Antibody substitutions against a Streptomyces carrier domain

The binder covers a mostly helical surface of a carrier domain-containing protein from Streptomyces, where exposed hydrophobic side chains lie among charged, largely acidic ones.

Target sequence: MLNARESIEAEIVRLVQGAGGDAPALSLTTDLVGLGLTSLMFAELLIGMEMELGVDPFQGETSIVEMRTVGDLVTAYDDALAAASARA

Starting antibody Fv: VH: QVQLVQSGAEVKKPGSSVKVSCKASGGSLRSYAISWVRQAPGQGLEYLGEVLPRFGVTNYNKKFKGRVTITADKSTSTAYMELSSLRSEDTAVYYCARTIIQRGNKKYDFDYWGQGTMVTVSS VL: DVVMTQSPLSLPVTLGQPASISCRSSQSLVNSNGINYLNWFQQRPGQSPRRLIYKASNRDSGVPDRFSGSGSGTDFTLKISRVEAEDVGVYYCMQGLYNPPTFGQGTKLEIK

Modelled complex:
């Protein structure tokens, strides 16, 4: 099982390469806007993450528009995974 | 079984607006877009735009940007298309259609269609 | 916008005979992943369009096996091996790779 960071980074690479770009170098501080993800690609990222990780962190007060960096996404998914484990 | 059910036919005057609804039911609604396509009488098919209801993300055909607004109500699984400043050439059947969003760079496939909504623009 | 050109635009066919519809795109529809983003739709008289073929050659669920799609890049073909009365209607190709998605003009299939 990939952790949230590994899953998020892998999916970003897949989307960028599928759009014809080179595999980006990613870190927790990498700005999402700078990756060239369109709004549609970003939605595809979130769908892919839910398929892989089984959680959706953007149902509550956490907003998609507040996500600026890769690290912001990792935190949102880690929190959602922790919450899902506590309910199990 | 996914079903897309649209609102009824409309007759409008030039210069006014029309808002057509498309309610999705059956199957998972989590991972798809609702697109809008029109067909003028005796003519082919023309894409207007789409919304991903879960995310509120929209995409528009630039030909209609400024006149078309597409929205969604996630709680009712309903998408809406509003076309403003209507002209006689906007007379058409307006369809909603679905695209499943999958992993990878797939954009448009329209696997299910609504029954269509006739919009007639006349004086 | 990507221009999709169908031929023929009118296709009278004898019942039980094969039919072939050509679709040409002004730009290649294959992405770096090798997938051709070309769909075929059938619109029976008075009905909404129905997807028949996706990604150039994949038949949708419930579509009879007499329908087949082929082609790659810019040239695509829809074939019906043995036309039946229920096949009457207009057939559209559509490219789904570029924004906006665009359709061919349609091919009206009729039984003569």
């Amino acid at each position: 099982m990939l952790n949230a960071r590994e899953s998020i980074e892998a999916e970003i690479v897949r989307l960028v390469q599928g759009a014809g770009g080179d595999a980006p170098a990613l870190s927790l501080t990498t700005d999402l806007v700078g990756l060239g993800l369109t709004s549609l690609m970003f939605a595809e990222l979130l769908i892919g993450m839910e398929m892989e990780l089984g959680v959706d962190p953007f149902q509550g007060e956490t907003s998609i528009v507040e996500m600026r960096t890769v690290g912001d996404l990792v935190t949102a998914y880690d929190d959602a995974l922790a919450a899902a484990s506590a309910r199990a | 079984q996914v079903q897309l059910v649209q609102s009824g036919a409309e007759v409008k005057k030039p210069g006014s607006s029309v808002k057509v609804s498309c309610k999705a039911s059956g199957g998972s609604l989590r991972s798809y877009a609702i697109s809008w396509v029109r067909q003028a009488p005796g003519q082919g098919l023309e894409y207007l735009g789409e919304v991903l209801p879960r995310f509120g993300v929209t995409n528009y055909n630039k030909k209609f940007k400024g006149r078309v607004t597409i929205t969604a109500d996630k709680s009712t699984s309903t998408a809406y298309m509003e076309l403003s400043s209507l002209r006689s050439e906007d007379t058409a059947v307006y369809y909603c259609a679905r695209t499943i969003i999958q992993r990878g760079n797939k954009k448009y496939d329209f696997d299910y269609w609504g029954q269509g909504t006739m919009v007639t623009v006349s004086s | 916008d990507v221009v999709m050109t169908q031929s023929p635009l009118s296709l009278p066919v004898t019942l039980g005979q094969p039919a072939s519809i050509s679709c040409r795109s002004s730009q290649s529809l294959v992405n770096s992943n090798g997938i051709n983003y070309l769909n075929w739709f059938q619109q029976r008289p008075g009905q909404s369009p129905r997807r028949l073929i996706y990604k150039a050659s994949n038949r949708d669920s419930g579509v009879p096996d007499r329908f087949s799609g082929s082609g790659s890049g810019t040239d695509f073909t829809l074939k019906i091996s043995r036309v039946e009365a229920e096949d009457v209607g207009v057939y559209y190709c559509m490219q789904g790779l570029y924004n906006p998605p665009t359709f061919g003009q349609g091919t009206k299939l009729e039984i003569k």

All structures and binding changes here are computed rather than measured, and reflect how a model judges each variant's interface. H: and L: mark the antibody's heavy and light chains, and residues without a prefix belong to the target. Numbering is sequential along each chain. Each step is compared with the parent sequence, the best design so far, which is replaced only when a variant improves on it.

1. Would H:G104H be expected to raise or lower binding? Prediction: lower it, most likely. H:Gly104 in CDR-H3 only grazes Leu15 and Glu44. With histidine there is no reliable pose to interpret, though the ring may fit this loop poorly.

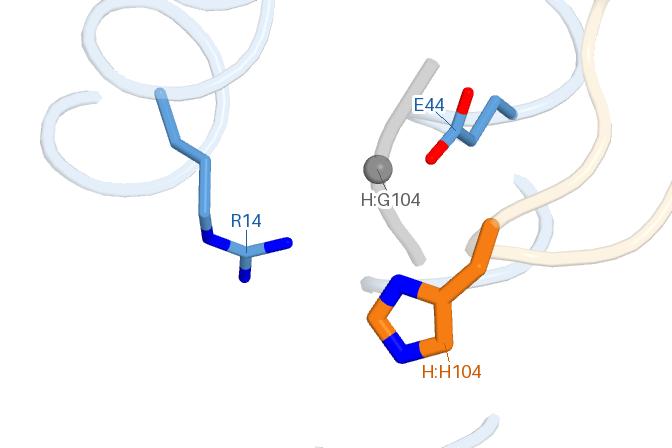
H:G104H beside Arg14 and Glu44, with the old side chain gray, the new one orange and target residues blue. In every panel, a dashed line is a polar contact in that particular model; the discussion ignores those that don't recur across predictions.

2. How does binding shift, if at all, with H:S31N + H:V57L + H:G104R? Prediction: it hardly shifts. H:Asn31 in CDR-H1 keeps serine's contact with Ile47, and H:Leu57 in CDR-H2 reaches beyond Ser39 to Phe42 and Ile64. H:Arg104 forms a salt bridge with Glu11 but lies against the positive Arg14, so gains and costs may cancel.

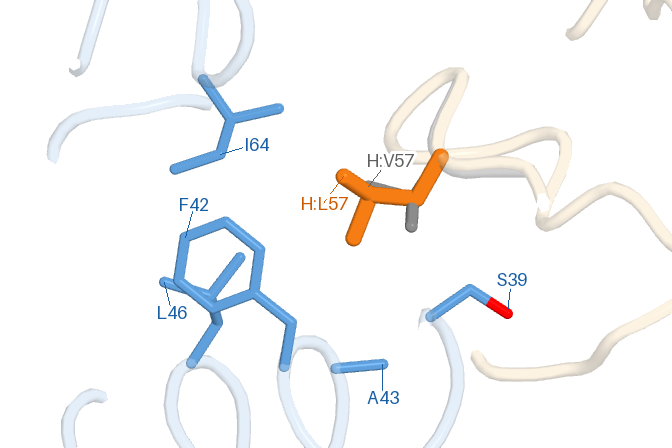
H:V57L among Ser39, Phe42, Ala43, Leu46 and Ile64, with the old binder overlaid on the new pose.

3. Does H:S31N alone push affinity up or down? Prediction: neither direction, it seems. Serine and asparagine both rest against Ile47, and exchanging one small polar side chain for another probably offers that hydrophobic neighbour little.

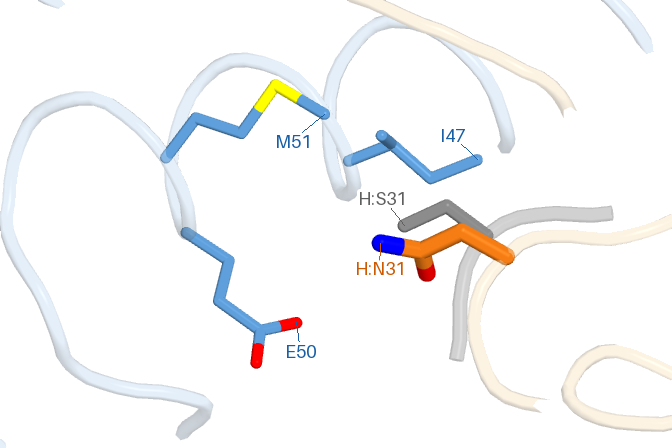
H:S31N near Ile47, Glu50 and Met51.

4. Does H:K106S compromise recognition of the target? Prediction: no, recognition improves. The CDR-H3 lysine only brushes Glu44, whereas serine hydrogen-bonds to it and packs against it and Leu40. The pose shifts, adding a hydrogen bond from H:Glu50 to Ser39 and contacts from H:Leu52 to Ser39 and Ala43. A shorter side chain may let the antibody settle closer. This variant becomes the parent sequence.

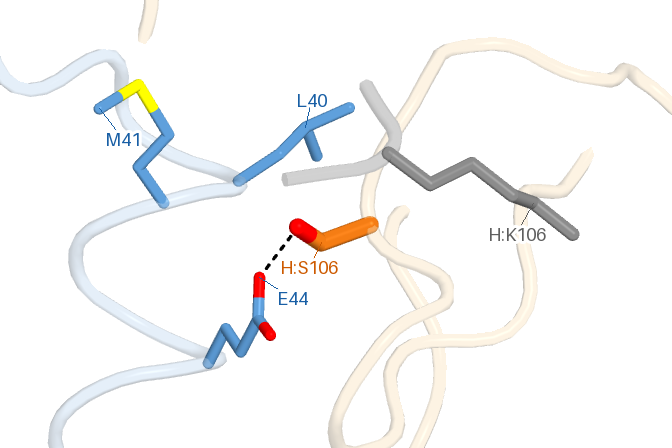
H:K106S with Leu40, Met41 and Glu44, the old binder superimposed on the new pose.

5. Does H:R30N + H:L52H + H:I101Y damage binding? Prediction: it does; binding suffers greatly. In the parent sequence, H:Arg30 in CDR-H1 pairs with the target's Glu50, while H:Leu52 in CDR-H2 and H:Ile101 in CDR-H3 together cover Ser39, Leu40, Ala43 and Ile47. The variant cannot be placed with confidence. Lost charge and crowding by rings are both plausible causes, but neither is isolated.

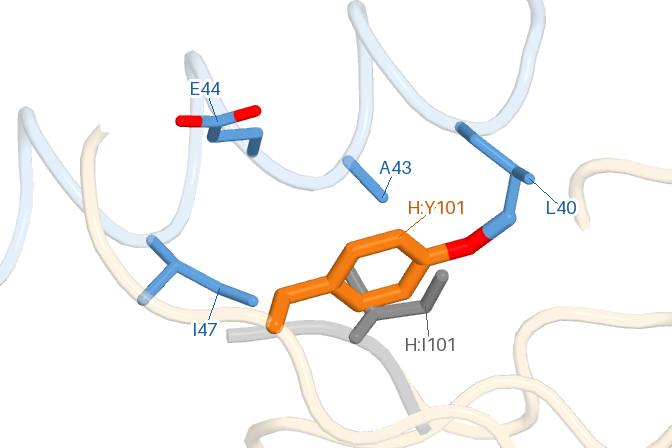
H:I101Y with Leu40, Ala43, Glu44 and Ile47.

6. Could H:V57L give the binder a tighter hold? Prediction: yes, a tighter hold. Valine meets Ser39 and Phe42, while the longer leucine lies against Phe42, Ala43 and Ile64, probably filling this hydrophobic patch better. It is carried forward. The same substitution brings no net gain in step 2, where it has companions and a different parent sequence.

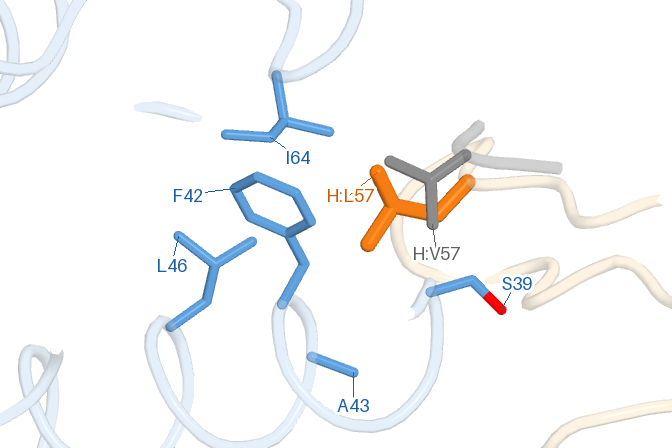
H:V57L beside Ser39, Phe42, Ala43, Leu46 and Ile64.

7. Relative to the parent sequence, would H:S31N + H:S106T + L:S32A raise or lower binding? Prediction: raise it, most likely. Glancing contacts become packing for H:Asn31 against Ile47 and for L:Ala32, in CDR-L1, against Gly18. H:Thr106 stays against Glu44 but loses serine's hydrogen bond and its contacts with Leu40 and Met41. No one substitution can take the credit, and all three are kept.

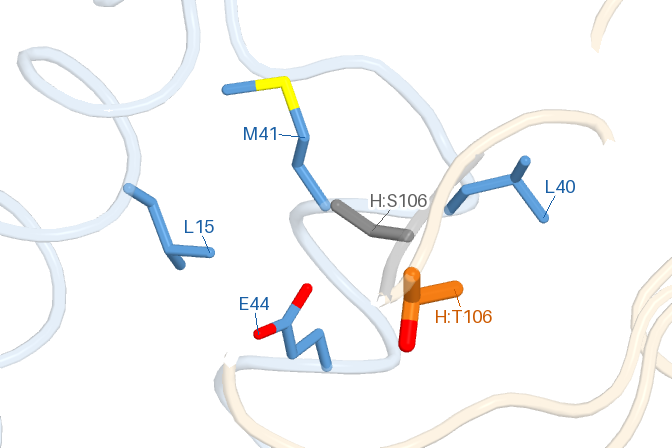
H:S106T among Leu15, Leu40, Met41 and Glu44.

8. What shift in binding, if any, comes with H:E50Y? Prediction: a downward shift. H:Glu50 in CDR-H2 hydrogen-bonds to Ser39 and touches Leu40. Tyrosine packs against both and bonds to the Leu40 backbone, while the H:Thr58 backbone picks up Ser39. These contacts do not readily explain the decline, though glutamate may be the better partner for Ser39.

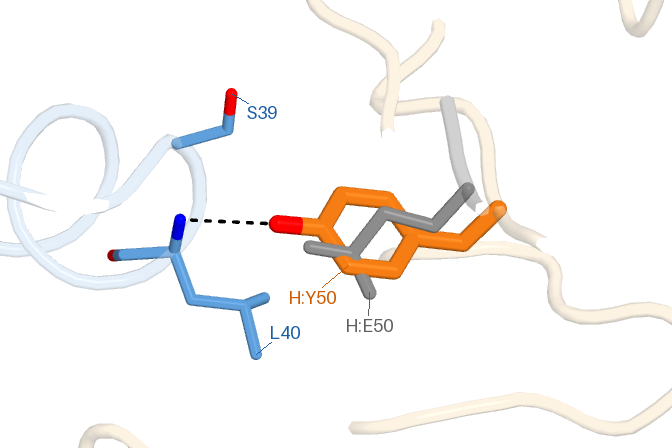
H:E50Y next to Ser39 and Leu40.

9. Does H:R103K move affinity up or down? Prediction: apparently neither. Arginine in this CDR-H3 position forms salt bridges with Glu11 and Glu52 but sits near Arg14. Lysine keeps the packing against Gly48 and Met51 while losing both the bridges and the likely repulsion, which may balance out. Arginine stays.

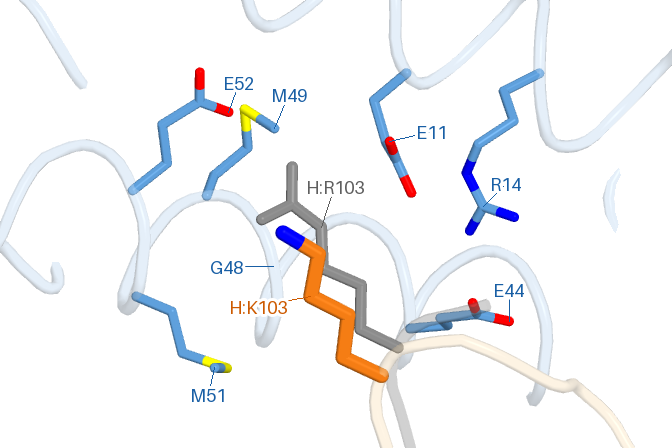
H:R103K with Glu11, Arg14, Gly48, Met51, Glu52 and their neighbours.

10. Is recognition of the target compromised by L:N31H? Prediction: no, it is essentially unaffected. The CDR-L1 asparagine skims Gly18, whereas histidine packs against it and hydrogen-bonds to its backbone. The new bond may merely replace one to water, and the substitution is not kept.

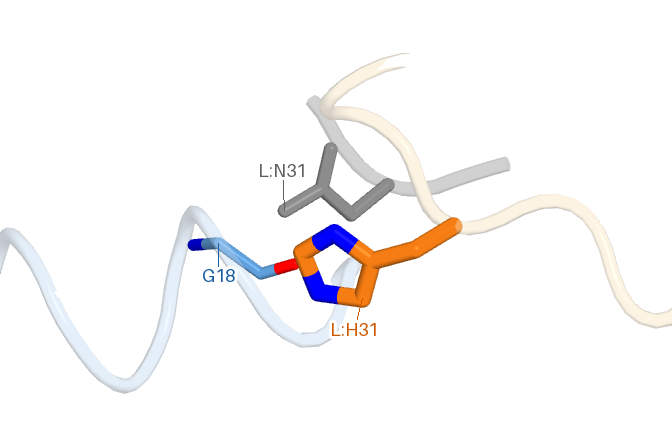
L:N31H beside Gly18.

11. Is binding damaged by H:R30G + H:E50L + H:G104R? Prediction: it is, and severely. The original residues supply, respectively, a salt bridge to the target's Glu50, a hydrogen bond to Ser39 and a backbone hydrogen bond to Glu44. No dependable pose emerges for the variant. Since H:Arg104 is tolerated in step 2, suspicion leans toward the other two substitutions, although the parent sequence has changed since then.

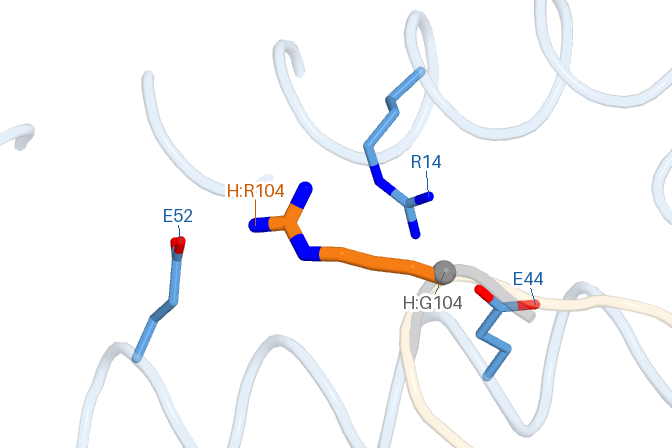
H:G104R near Arg14, Glu44 and Glu52.

12. Could H:N105F + H:Y108R + L:L97Y tighten the hold on the target? Prediction: no, a looser hold. In CDR-H3, H:Asn105 scarcely meets Glu44, while phenylalanine bonds to it through the backbone and packs against Leu15 and Gly18. H:Arg108 touches Leu40 as tyrosine does, and neither L:Leu97 nor L:Tyr97 in CDR-L3 makes lasting contact. The cost may come from placing a charge against Leu40, or from H:Ile101 losing touch with Glu44.

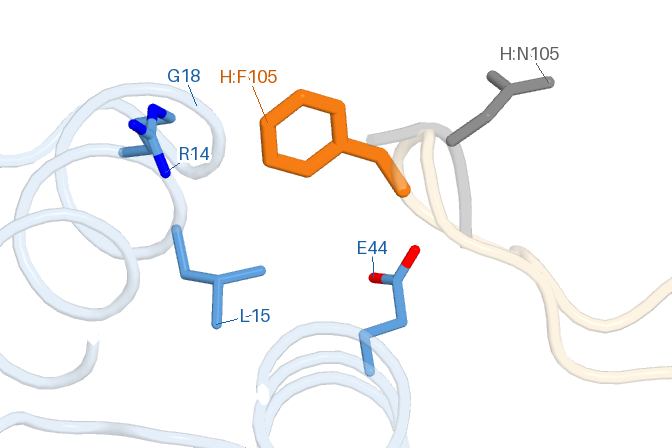
H:N105F among Arg14, Leu15, Gly18 and Glu44.

13. Should H:I101V + H:T106A + H:K107G be expected to raise or lower binding? Prediction: neither; binding likely stays much the same. H:Val101 keeps Ala43 and Ile47 but gives up Leu40 and Glu44, both of which H:Ala106 touches. H:Gly107, like the lysine, only grazes Leu40. CDR-H3 seems to tolerate these smaller residues together, suggesting that the H:Thr106 hydroxyl is dispensable.

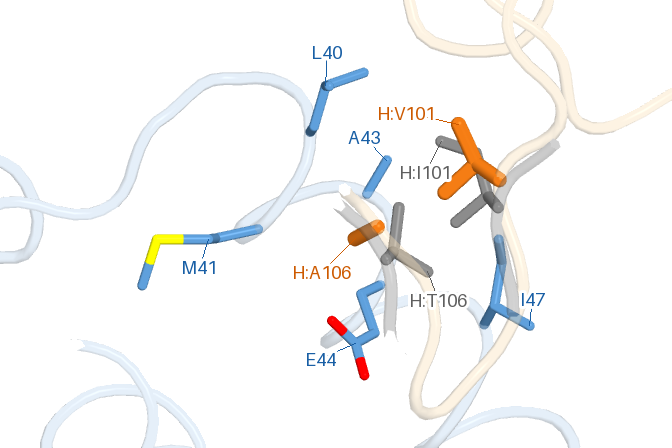
H:I101V + H:T106A with Leu40, Met41, Ala43, Glu44 and Ile47.

14. How, if at all, does H:L52I + H:P53T + H:T58A shift binding? Prediction: there is no clear shift. H:Ile52 adds Ser39 to leucine's contacts with Leu40 and Ala43, while the other two CDR-H2 positions remain marginal or out of contact. Losses elsewhere, including H:Phe55 against Ile47 and H:Leu57 against Ala43, may offset any gain.

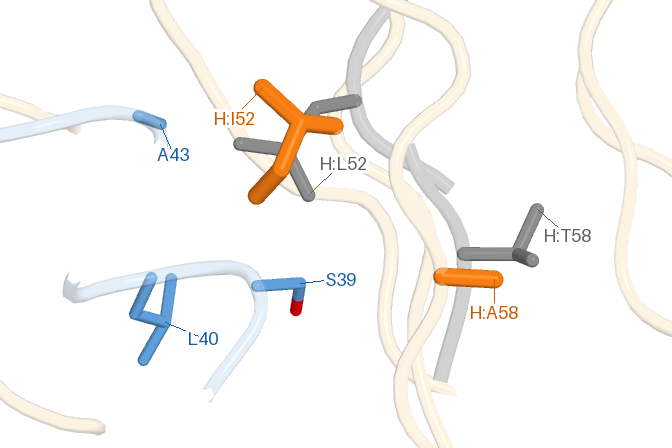
H:L52I + H:T58A near Ser39, Leu40 and Ala43.

15. Does H:L52V push the binder's affinity up or down? Prediction: up. Leucine lies against Leu40 and Ala43, valine against Ser39 and Ala43, and H:Leu57 now reaches Ser39 too. The more compact hydrophobic side chain may let CDR-H2 sit more snugly at the start of this helix. Valine joins the parent sequence.

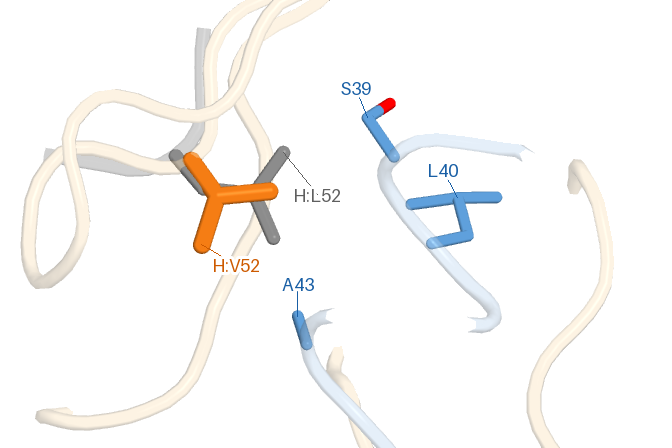
H:L52V beside Ser39, Leu40 and Ala43.

16. Does H:L57G compromise recognition? Prediction: yes, recognition is compromised. Leucine covers Ser39, Phe42, Ala43 and Ile64, whereas glycine retains only a faint contact with Ser39. Leaving the hydrophobic patch uncovered is the likely cost, in keeping with leucine's advantage over valine in step 6.

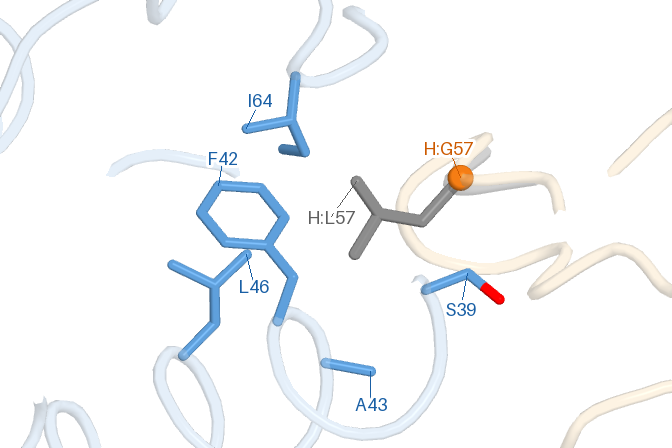
H:L57G with Ser39, Phe42, Ala43, Leu46 and Ile64.

17. Does L:N33A damage binding to the target? Prediction: it doesn't; binding is stable. Neither asparagine nor alanine at this CDR-L1 position touches the target consistently, so there is probably little to gain or lose.

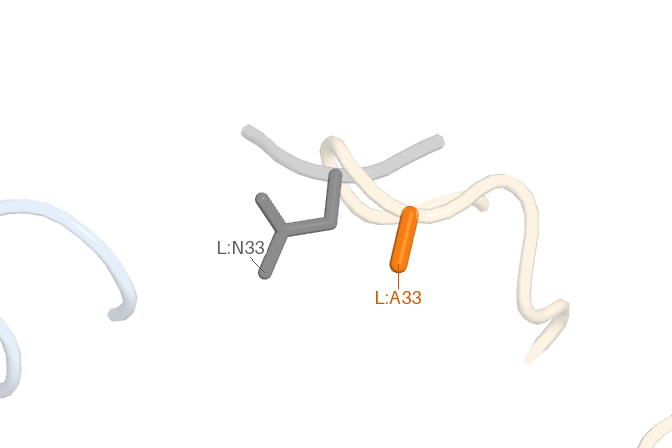
L:N33A, with no target residue near enough to be drawn.

18. Could H:A33V give the antibody a firmer hold? Prediction: no, the hold stays similar. In CDR-H1, valine packs against Leu40, which alanine hardly reaches. H:Glu50 loses its own contact with Leu40, however, so one contact may simply replace another.

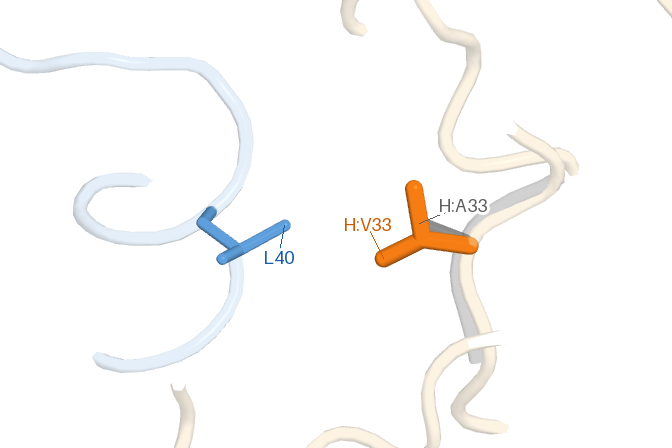
H:A33V next to Leu40.

The best design overall is the variant from step 15, which differs from the start by H:S31N + H:L52V + H:V57L + H:K106T + L:S32A. It is predicted to bind far better than the starting antibody, and its interface is modelled with confidence.

Final sequence: VH: QVQLVQSGAEVKKPGSSVKVSCKASGGSLRNYAISWVRQAPGQGLEYLGEVVPRFGLTNYNKKFKGRVTITADKSTSTAYMELSSLRSEDTAVYYCARTIIQRGNTKYDFDYWGQGTMVTVSS VL: DVVMTQSPLSLPVTLGQPASISCRSSQSLVNANGINYLNWFQQRPGQSPRRLIYKASNRDSGVPDRFSGSGSGTDFTLKISRVEAEDVGVYYCMQGLYNPPTFGQGTKLEIK

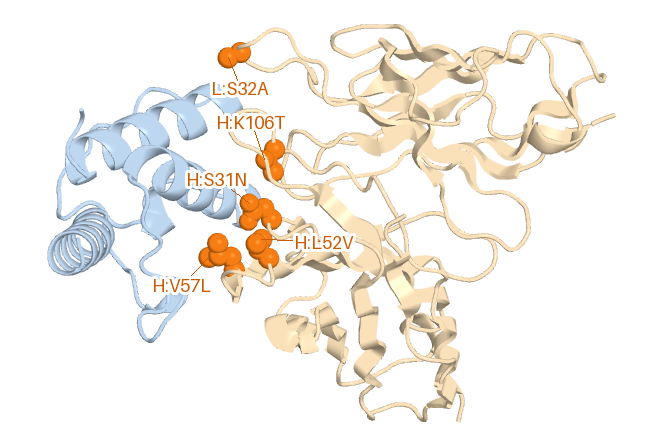
The whole final complex, with the target pale blue, the binder pale orange and side chains that differ from the start as orange spheres.

Against this target, the predictions favor well-fitted hydrophobic side chains along the helix that begins at Ser39. H:Leu57 has the length to cover Phe42 and Ile64, compact H:Val52 fits against Ser39 and Ala43, and H:Phe55 and H:Ile101 share Ala43 and Ile47. Near Leu40, which H:Tyr108 also covers, a small residue such as H:Ser106 or H:Thr106 is preferred to lysine.

Polar partners surround this core. H:Arg30 and H:Arg54 pair with the target's Glu50, the latter also with Asp56, while H:Glu50 bonds to Ser39 and the H:Gly104 backbone to Glu44. H:Arg103 bridges Glu11 and Glu52, though lysine does about as well.

The predictions disfavor stripping away the H:Leu57 side chain, replacing H:Glu50 with tyrosine or replacing H:Gly104 with histidine. They also suggest caution in removing H:Arg30, putting rings in place of H:Val52 and H:Ile101, or setting a positive charge against Leu40, although those changes appear only in combinations. An added contact alone is no assurance of better predicted binding.